Mutating a minibinder against the RNA polymerase subunit RPABC3

The target was RPABC3, a subunit shared by RNA polymerases I, II and III, from Sordariomycetes: MAGLGSDAQLFEDNFRVHKLSDKKYDRVDRIYATSEDKSIEITLDINNELFPCKEGDELNMLIATSLHYDGTKDDERGWRDVAKMGASEGSLADQYDYVCYGKIYKFEDGEDGQTIKAYISFGGLLMSLVGPYKKLTPLRVEYVYLLVRRR

The starting design was this 67-residue minibinder: GPRVFIEEEYDEEQGALKVRVEVGDRIVEATLYASPFDEEKIARFSSAITDALREHDGLSRLDVNLD

Predicted complex (target, then binder):
Amino acid sequence: MAGLGSDAQLFEDNFRVHKLSDKKYDRVDRIYATSEDKSIEITLDINNELFPCKEGDELNMLIATSLHYDGTKDDERGWRDVAKMGASEGSLADQYDYVCYGKIYKFEDGEDGQTIKAYISFGGLLMSLVGPYKKLTPLRVEYVYLLVRRR
Amino acid sequence: GPRVFIEEEYDEEQGALKVRVEVGDRIVEATLYASPFDEEKIARFSSAITDALREHDGLSRLDVNLD
């Protein structure tokens, strides 16, 4: 399990996929996964041709606001060359198989008052996370990267 | 396999979801005039992007009309 390497890395955990939705659409699966300590549950819509998943797969997931290893944030001045990030110039993305950039757009309190649910959209492919406030409190309404690799 | 990058922006004034998908040297930039929460249209959008990635090298641009 990779630890958080900077303030820009907001959340990291390992998940086991325990269910896929019944196949309603040919190219999109919704996966359901639970963290190893079972405190966090996720759903994630995936393009099943680009990143196929199956029940039992183990995935590491990182949510970050920057792809820099040291967590230096992109800013509007563009000092980090944003145009080169997608070209794999020594970014966090080099360590991962599937990278999405999208927006955390909504939060809901859990029914037990101890958990929060975060909602993220990656090009209309939706993600949800449900877990303890303490683990998910760094997440805010903003654009983020989701970085996923197989374990 | 090659790393997959997916980037999105929703343009509220146009009612348009704009997506860029990169897989190796292949890039699809696609626009869908629909809510990102329209599950059926998003699934068909994803299929169109996947088809474009399979059929073309380099950059492809799509305006997807699913009406």
């Amino acid at each position: 399990m990779a630890g958080l390497g900077s303030d820009a890395q907001l959340f990291e955990d390992n998940f086991r996929v325990h269910k896929l939705s019944d196949k309603k659409y040919d190219r999109v699966d919704r996966i359901y996964a639970t963290s190893e300590d079972k405190s966090i549950e996720i759903t994630l819509d995936i393009n099943n041709e680009l990143f196929p998943c199956k029940e039992g797969d183990e995935l590491n997931m990182l949510i970050a606001t920057s792809l820099h290893y040291d967590g230096t944030k992109d800013d509007e001045r563009g000092w980090r060359d944003v145009a080169k990030m997608g070209a794999s110039e020594g970014s966090l993305a080099d360590q991962y198989d599937y990278v999405c950039y999208g927006k955390i757009y909504k939060f809901e309190d859990g029914e037990d008052g101890q958990t929060i649910k975060a909602y993220i959209s990656f090009g209309g492919l939706l993600m949800s996370l449900v877990g303890p406030y303490k683990k998910l409190t760094p997440l805010r309404v903003e654009y983020v990267y989701l970085l996923v690799r197989r374990r | 396999g090659p790393r997959v990058f997916i980037e999105e922006e929703y343009d509220e004034e146009q009612g348009a979801l704009k997506v860029r998908v990169e897989v190796g040297d292949r890039i699809v930039e696609a626009t869908l005039y629909a809510s990102p929460f329209d599950e059926e249209k998003i699934a068909r959008f994803s299929s169109a992007i996947t088809d474009a990635l399979r059929e073309h090298d380099g950059l492809s641009r799509l305006d997807v009309n699913l009406d």

All structures here were generated by a model, and the effects on binding were predicted by scoring them, not measured.

The binder's first strand and the loop before it ran along a target strand, making backbone hydrogen bonds to the target's D97, V99 and Y101. Its first helix lay against target Y25, R27, N47, E49, L50 and G124, with salt bridges that included binder D51 to target R27 and binder R54 to target E49. Binder F37, in a loop, rested on target Y105 and L126. Each step below mutated the parent, meaning the best binder up to that point.

P36L was predicted to impair binding and was dropped. The loop proline had only grazed target S121 and G124, and leucine found no lasting partner. Binder E8 gained a hydrogen bond to the backbone of target G123, but binder F37 came away from target Y105 and L126. Proline may have helped shape the loop, though these contacts alone did not establish the cause.

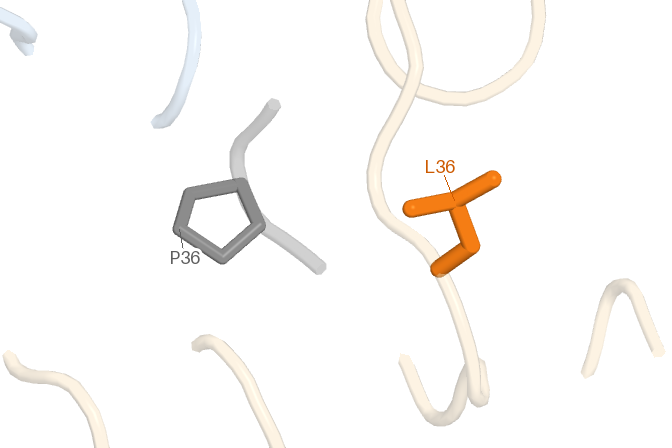
P36L with the old binder laid onto the new pose, the old side chain gray and the new one orange; target residues, blue in close-ups, are too distant to be drawn here. In every panel, a dashed line is a polar contact in that particular model; the text follows the consensus of the predictions, so the two can differ.

S47A left predicted binding about the same, so the parent stayed. In the binder's helix, alanine sat against target R27 and kept the backbone hydrogen bond to it, which suggested that the serine hydroxyl was dispensable.

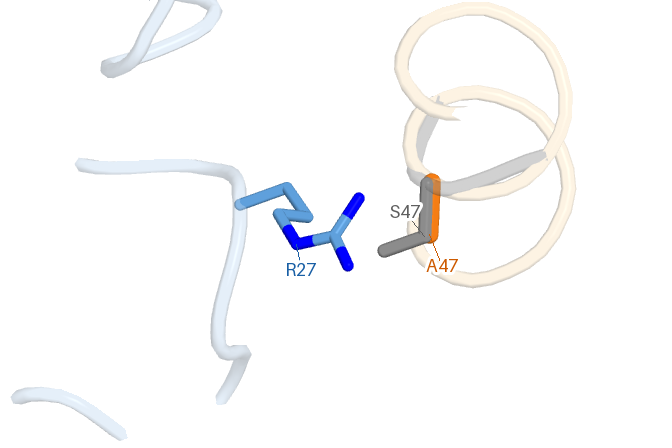
S47A beside target R27.

R3A/I42S/S47Y was predicted to bind worse and was discarded. In the opening loop, alanine gave up R3's salt bridge to target D94, its hydrogen bond to the A93 backbone and its packing against A93 and V99. In the helix, S42 still touched target G124, while Y47 added contacts with target Y25 and the backbone of D26 and R27. Binder F37 lost target L126. The cost could not be assigned to any single mutation.

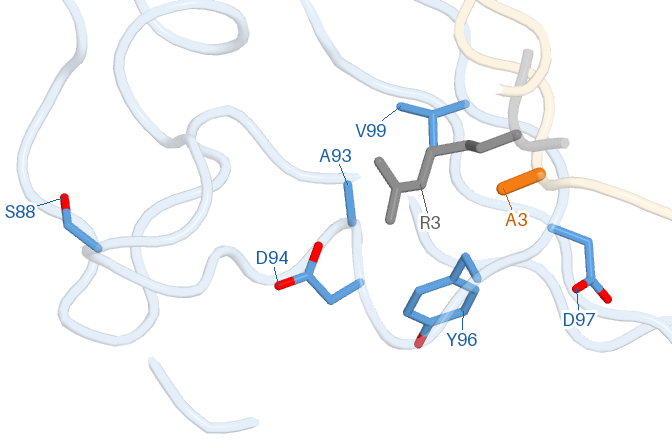
R3A with target S88, A93, D94, Y96, D97 and V99.

With F5E the modelled interaction got weaker, and the parent was retained. This first-strand phenylalanine had covered target L67, A93 and V99, whereas glutamate lay against target W79 and hydrogen-bonded to it. The new polar contact probably could not repay the loss of hydrophobic packing.

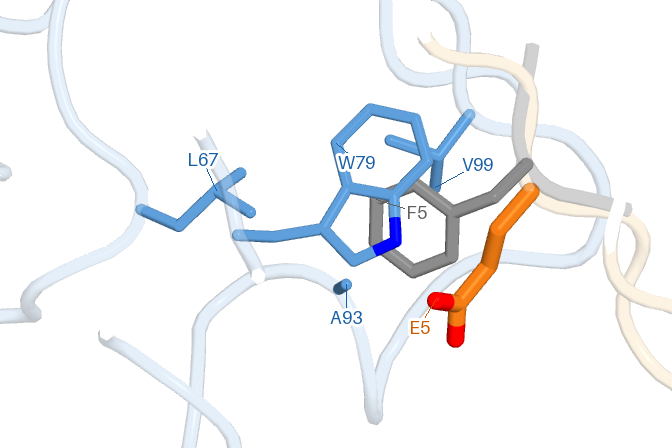
F5E with target L67, W79, A93 and V99.

S47W was far inferior by the score and was rejected. The mutant could not be placed reliably on the target, leaving no new contacts to interpret. A plausible guess was that the indole was too large for the spot serine had occupied against target R27.

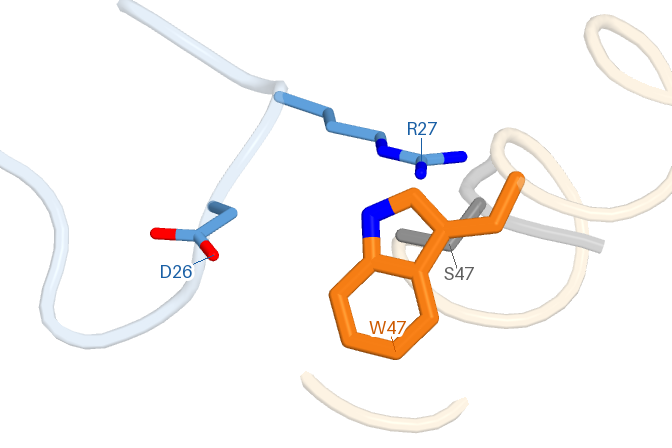
S47W near target D26 and R27.

E40Q made little difference to predicted binding and was not kept. Glutamate and glutamine both leaned on target Y25 from the binder's helix, so the charge seemed unimportant there.

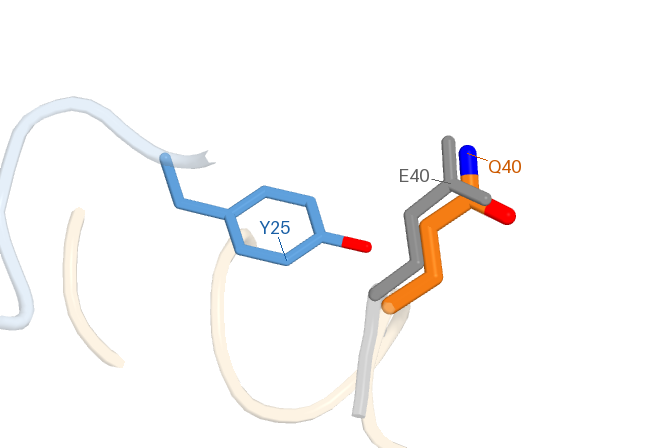
E40Q beside target Y25.

F5Y was predicted to bind about as well as the parent, which remained in place. Tyrosine held on to target A93 and V99 and exchanged L67 for W79. Set beside F5E, this suggested that the patch was served by an aromatic ring, with or without a hydroxyl.

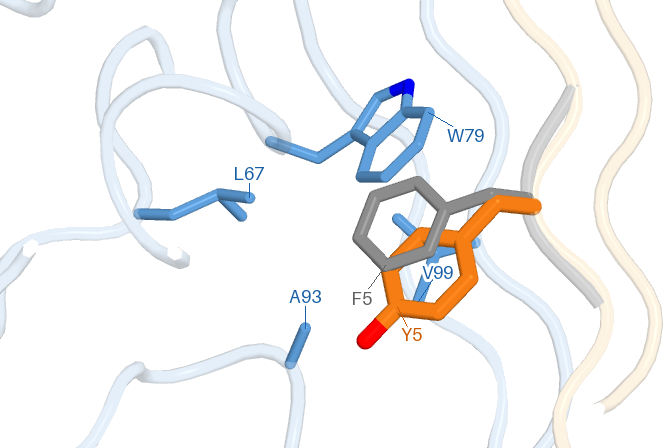
F5Y with target L67, W79, A93 and V99.

For E8L/E22S/D51W, predicted binding was much weaker, and the set was dropped. In the parent, E8 in the first strand had paired with target Y101 and touched G102, F122 and G123. Binder E22 in the second strand had no regular partner, and D51 in the helix formed the salt bridge to target R27. The mutant gave no trustworthy pose. Replacing that bridge with a bulky neutral ring was a reasonable suspect, but D51W was never tried alone.

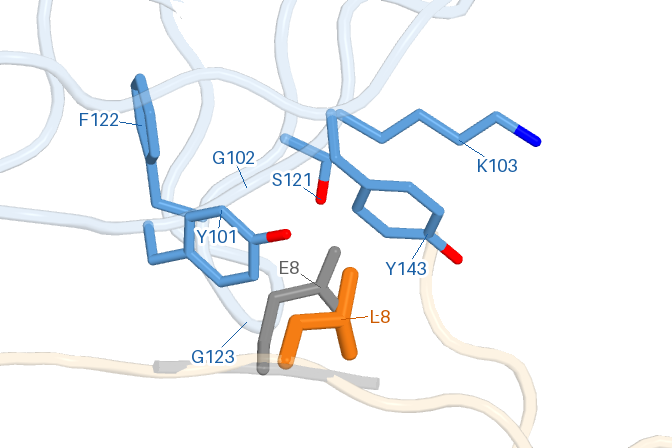
E8L among target residues including Y101, G102, F122 and G123.

F37W was predicted to impair binding, so phenylalanine stayed. The larger ring kept target Y105 but lost L126, and probably fitted less well between the loop and that pair of side chains.

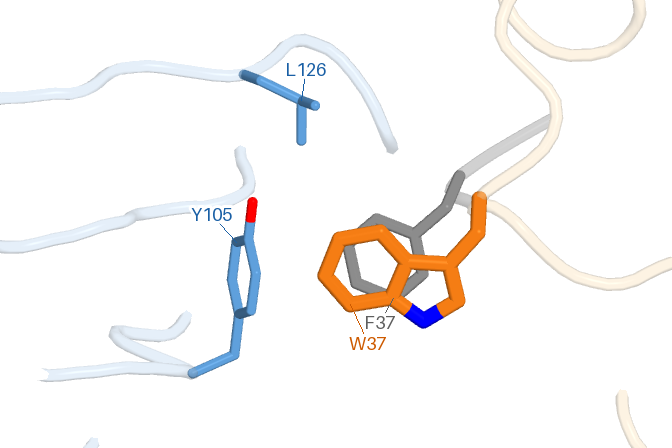
F37W with target Y105 and L126.

S47H was inferior by the score and was set aside. Histidine touched target R27 and hydrogen-bonded to it, but the bond from the binder's backbone disappeared, as did binder F37's contacts with target Y105 and L126. With alanine tolerated and every ring-bearing variant worse, position 47 appeared to need a small residue.

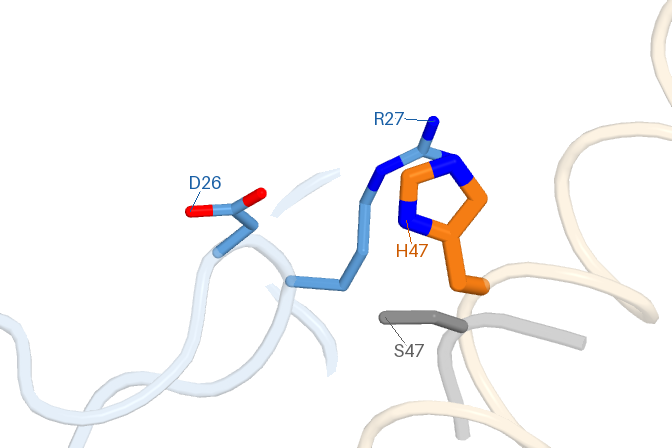
S47H near target D26 and R27.

With E22K the modelled interaction was essentially unchanged, and the mutation was not adopted. Lysine reached from the second strand to target W79, which glutamate had not done, and binder R3 gained hydrogen bonds to the backbone of target D94 and Y96. Extra contacts did not necessarily mean a better prediction.

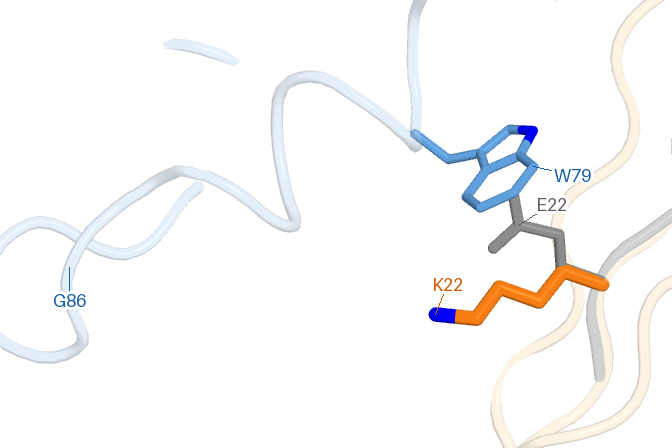
E22K with target W79 and G86.

V4P was predicted to improve binding, and this design became the parent. Sitting just before the first strand, proline kept valine's packing against target L50 and Y98 and the backbone bond to V99. Having no amide hydrogen, it lost the backbone bond to target D97, although binder R3 now lay against that residue. Proline restricts the backbone, so it may have held this segment in a shape suited to pairing.

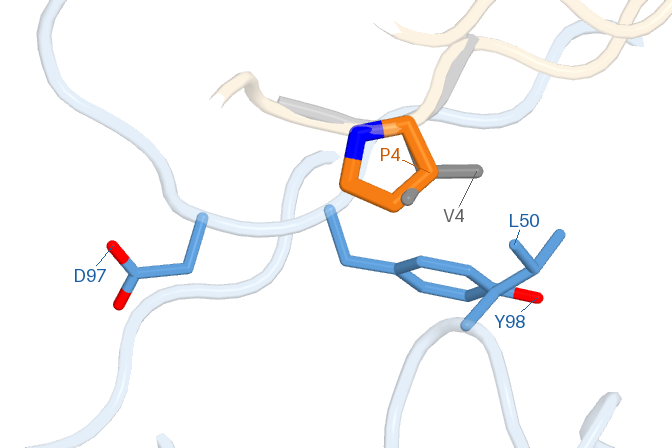
V4P with target L50, D97 and Y98.

P36Q, made on the V4P parent, had no clear effect on predicted binding and was not carried forward. Proline's glancing contacts with target S121, G124 and L126 vanished, and binder F37 again left target Y105 and L126. Since F37 had let go in P36L too, that loss alone did not explain why leucine fared worse.

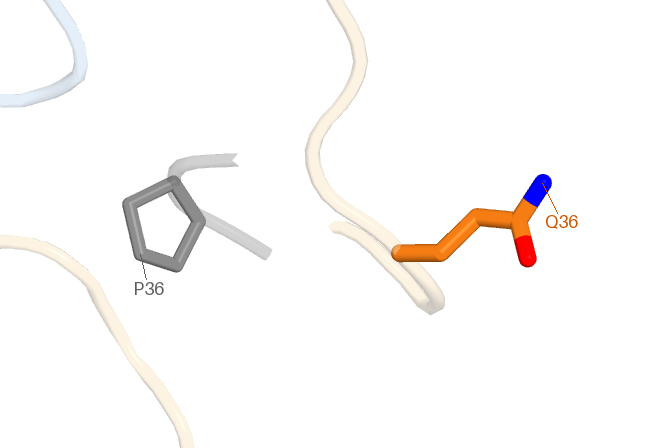
P36Q with the old binder laid onto the new pose and no target residue near enough to draw.

F5Y/E39L/S46D was predicted to bind far worse and was discarded. Y5 traded target L67 for W79 while keeping V99 and Y145. In the helix, L39 settled against target Y25, where glutamate had only brushed Y25 and R30. Binder S46 had skimmed target V28, N47 and L125, and aspartate now pressed on V28. F5Y had been neutral on the earlier parent, so suspicion fell on the helix mutations, especially a carboxylate against a hydrophobic side chain, but neither was isolated.

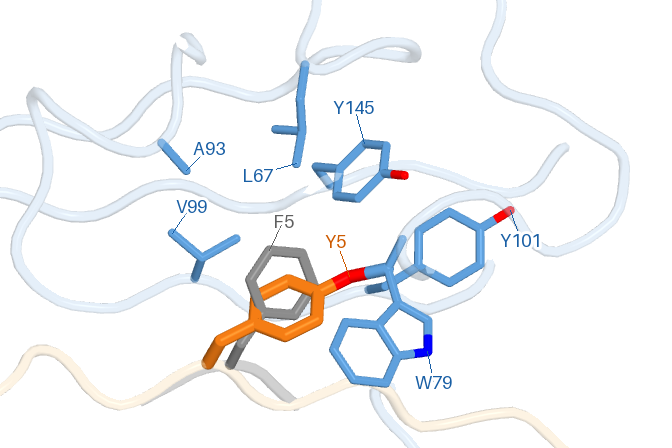
F5Y with target L67, W79, A93, V99, Y101 and Y145.

E7L/E8A/T50S was superior by the score, and all three mutations joined V4P in the parent. On the first strand, L7 touched target W79 and Y101 as glutamate had, while A8 kept the backbone pairing with Y101 but lost F122 and G123. In the helix, S50 retained target R27 and the hydrogen bond to N47 but no longer touched E49. Binder E9 gained a hydrogen bond to target W79, and binder F5 shifted from target L67 and Y145 toward A93. Leucine may have suited the aromatic neighbours, and alanine may have avoided burying a charge, but the step did not separate these effects.

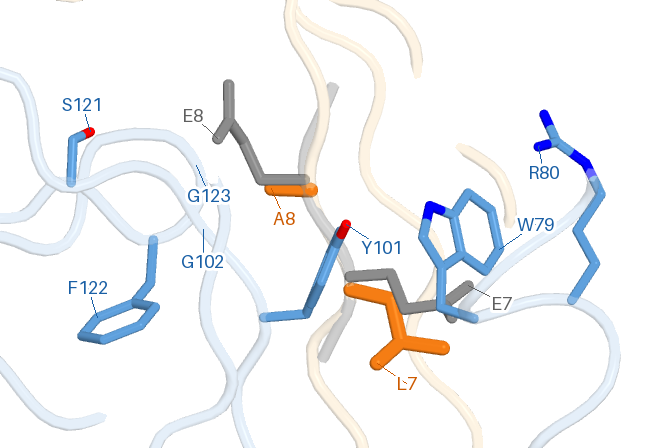
E8A and E7L among target residues including W79, Y101, F122 and G123.

With S46W the modelled interaction got stronger, and the mutation was kept. Where serine had hardly reached the target from the helix, tryptophan packed against target V28 and L125 and hydrogen-bonded to the G123 backbone. Binder A8 picked up target F122, while binder E39 and S47 stopped packing against target Y25 and R27, respectively. The indole probably filled an underused hydrophobic space while satisfying its NH, a reading also consistent with the poor result of the set containing S46D.

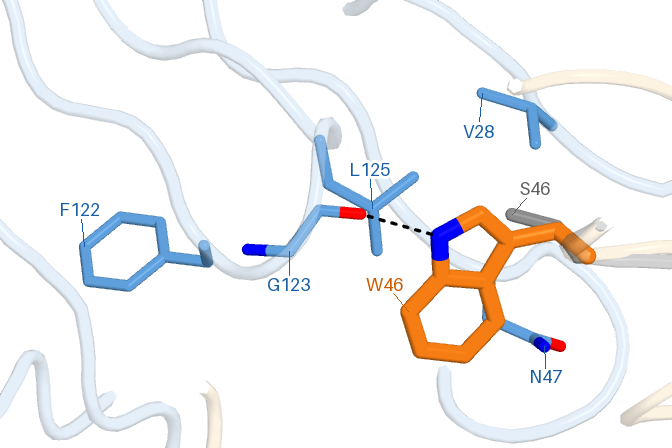
S46W with target V28, N47, F122, G123 and L125.

The best design overall carried V4P/E7L/E8A/S46W/T50S, had a confidently modelled interface, and was predicted to bind far better than the start: GPRPFILAEYDEEQGALKVRVEVGDRIVEATLYASPFDEEKIARFWSAISDALREHDGLSRLDVNLD

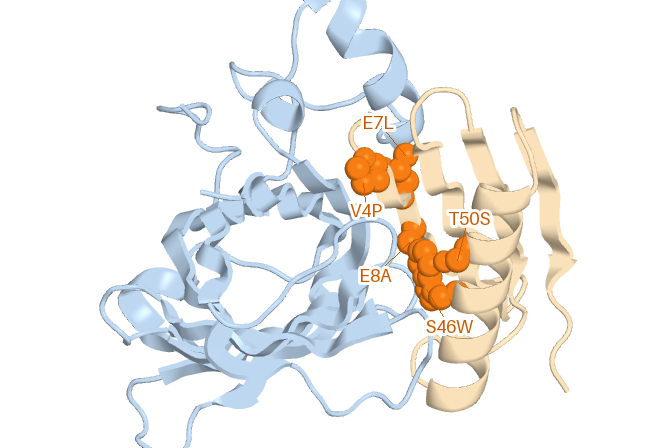
The whole final complex, with the target pale blue, the binder pale orange and the side chains that differ from the start as orange spheres.

Against this target, the predictions favored a binder strand paired with the backbone of target V99 and Y101. That strand did best with proline leading in at position 4 and an aromatic ring at 5 over target A93 and V99. Leucine at 7 and alanine at 8 were favored as a set with serine at 50, which kept the hydrogen bond to target N47. On the helix, the preference was for tryptophan at 46 against target V28 and L125, next to a small residue at 47. The best design also retained binder R3, I6 and F37, along with the salt bridges from D51 and R54 to target R27 and E49.

The predictions argued against glutamate at binder position 5, leucine at 36, tryptophan at 37 and rings at 47. Aspartate at 46 and the removal of R3 or D51 also looked risky, though that evidence came only from combined mutations.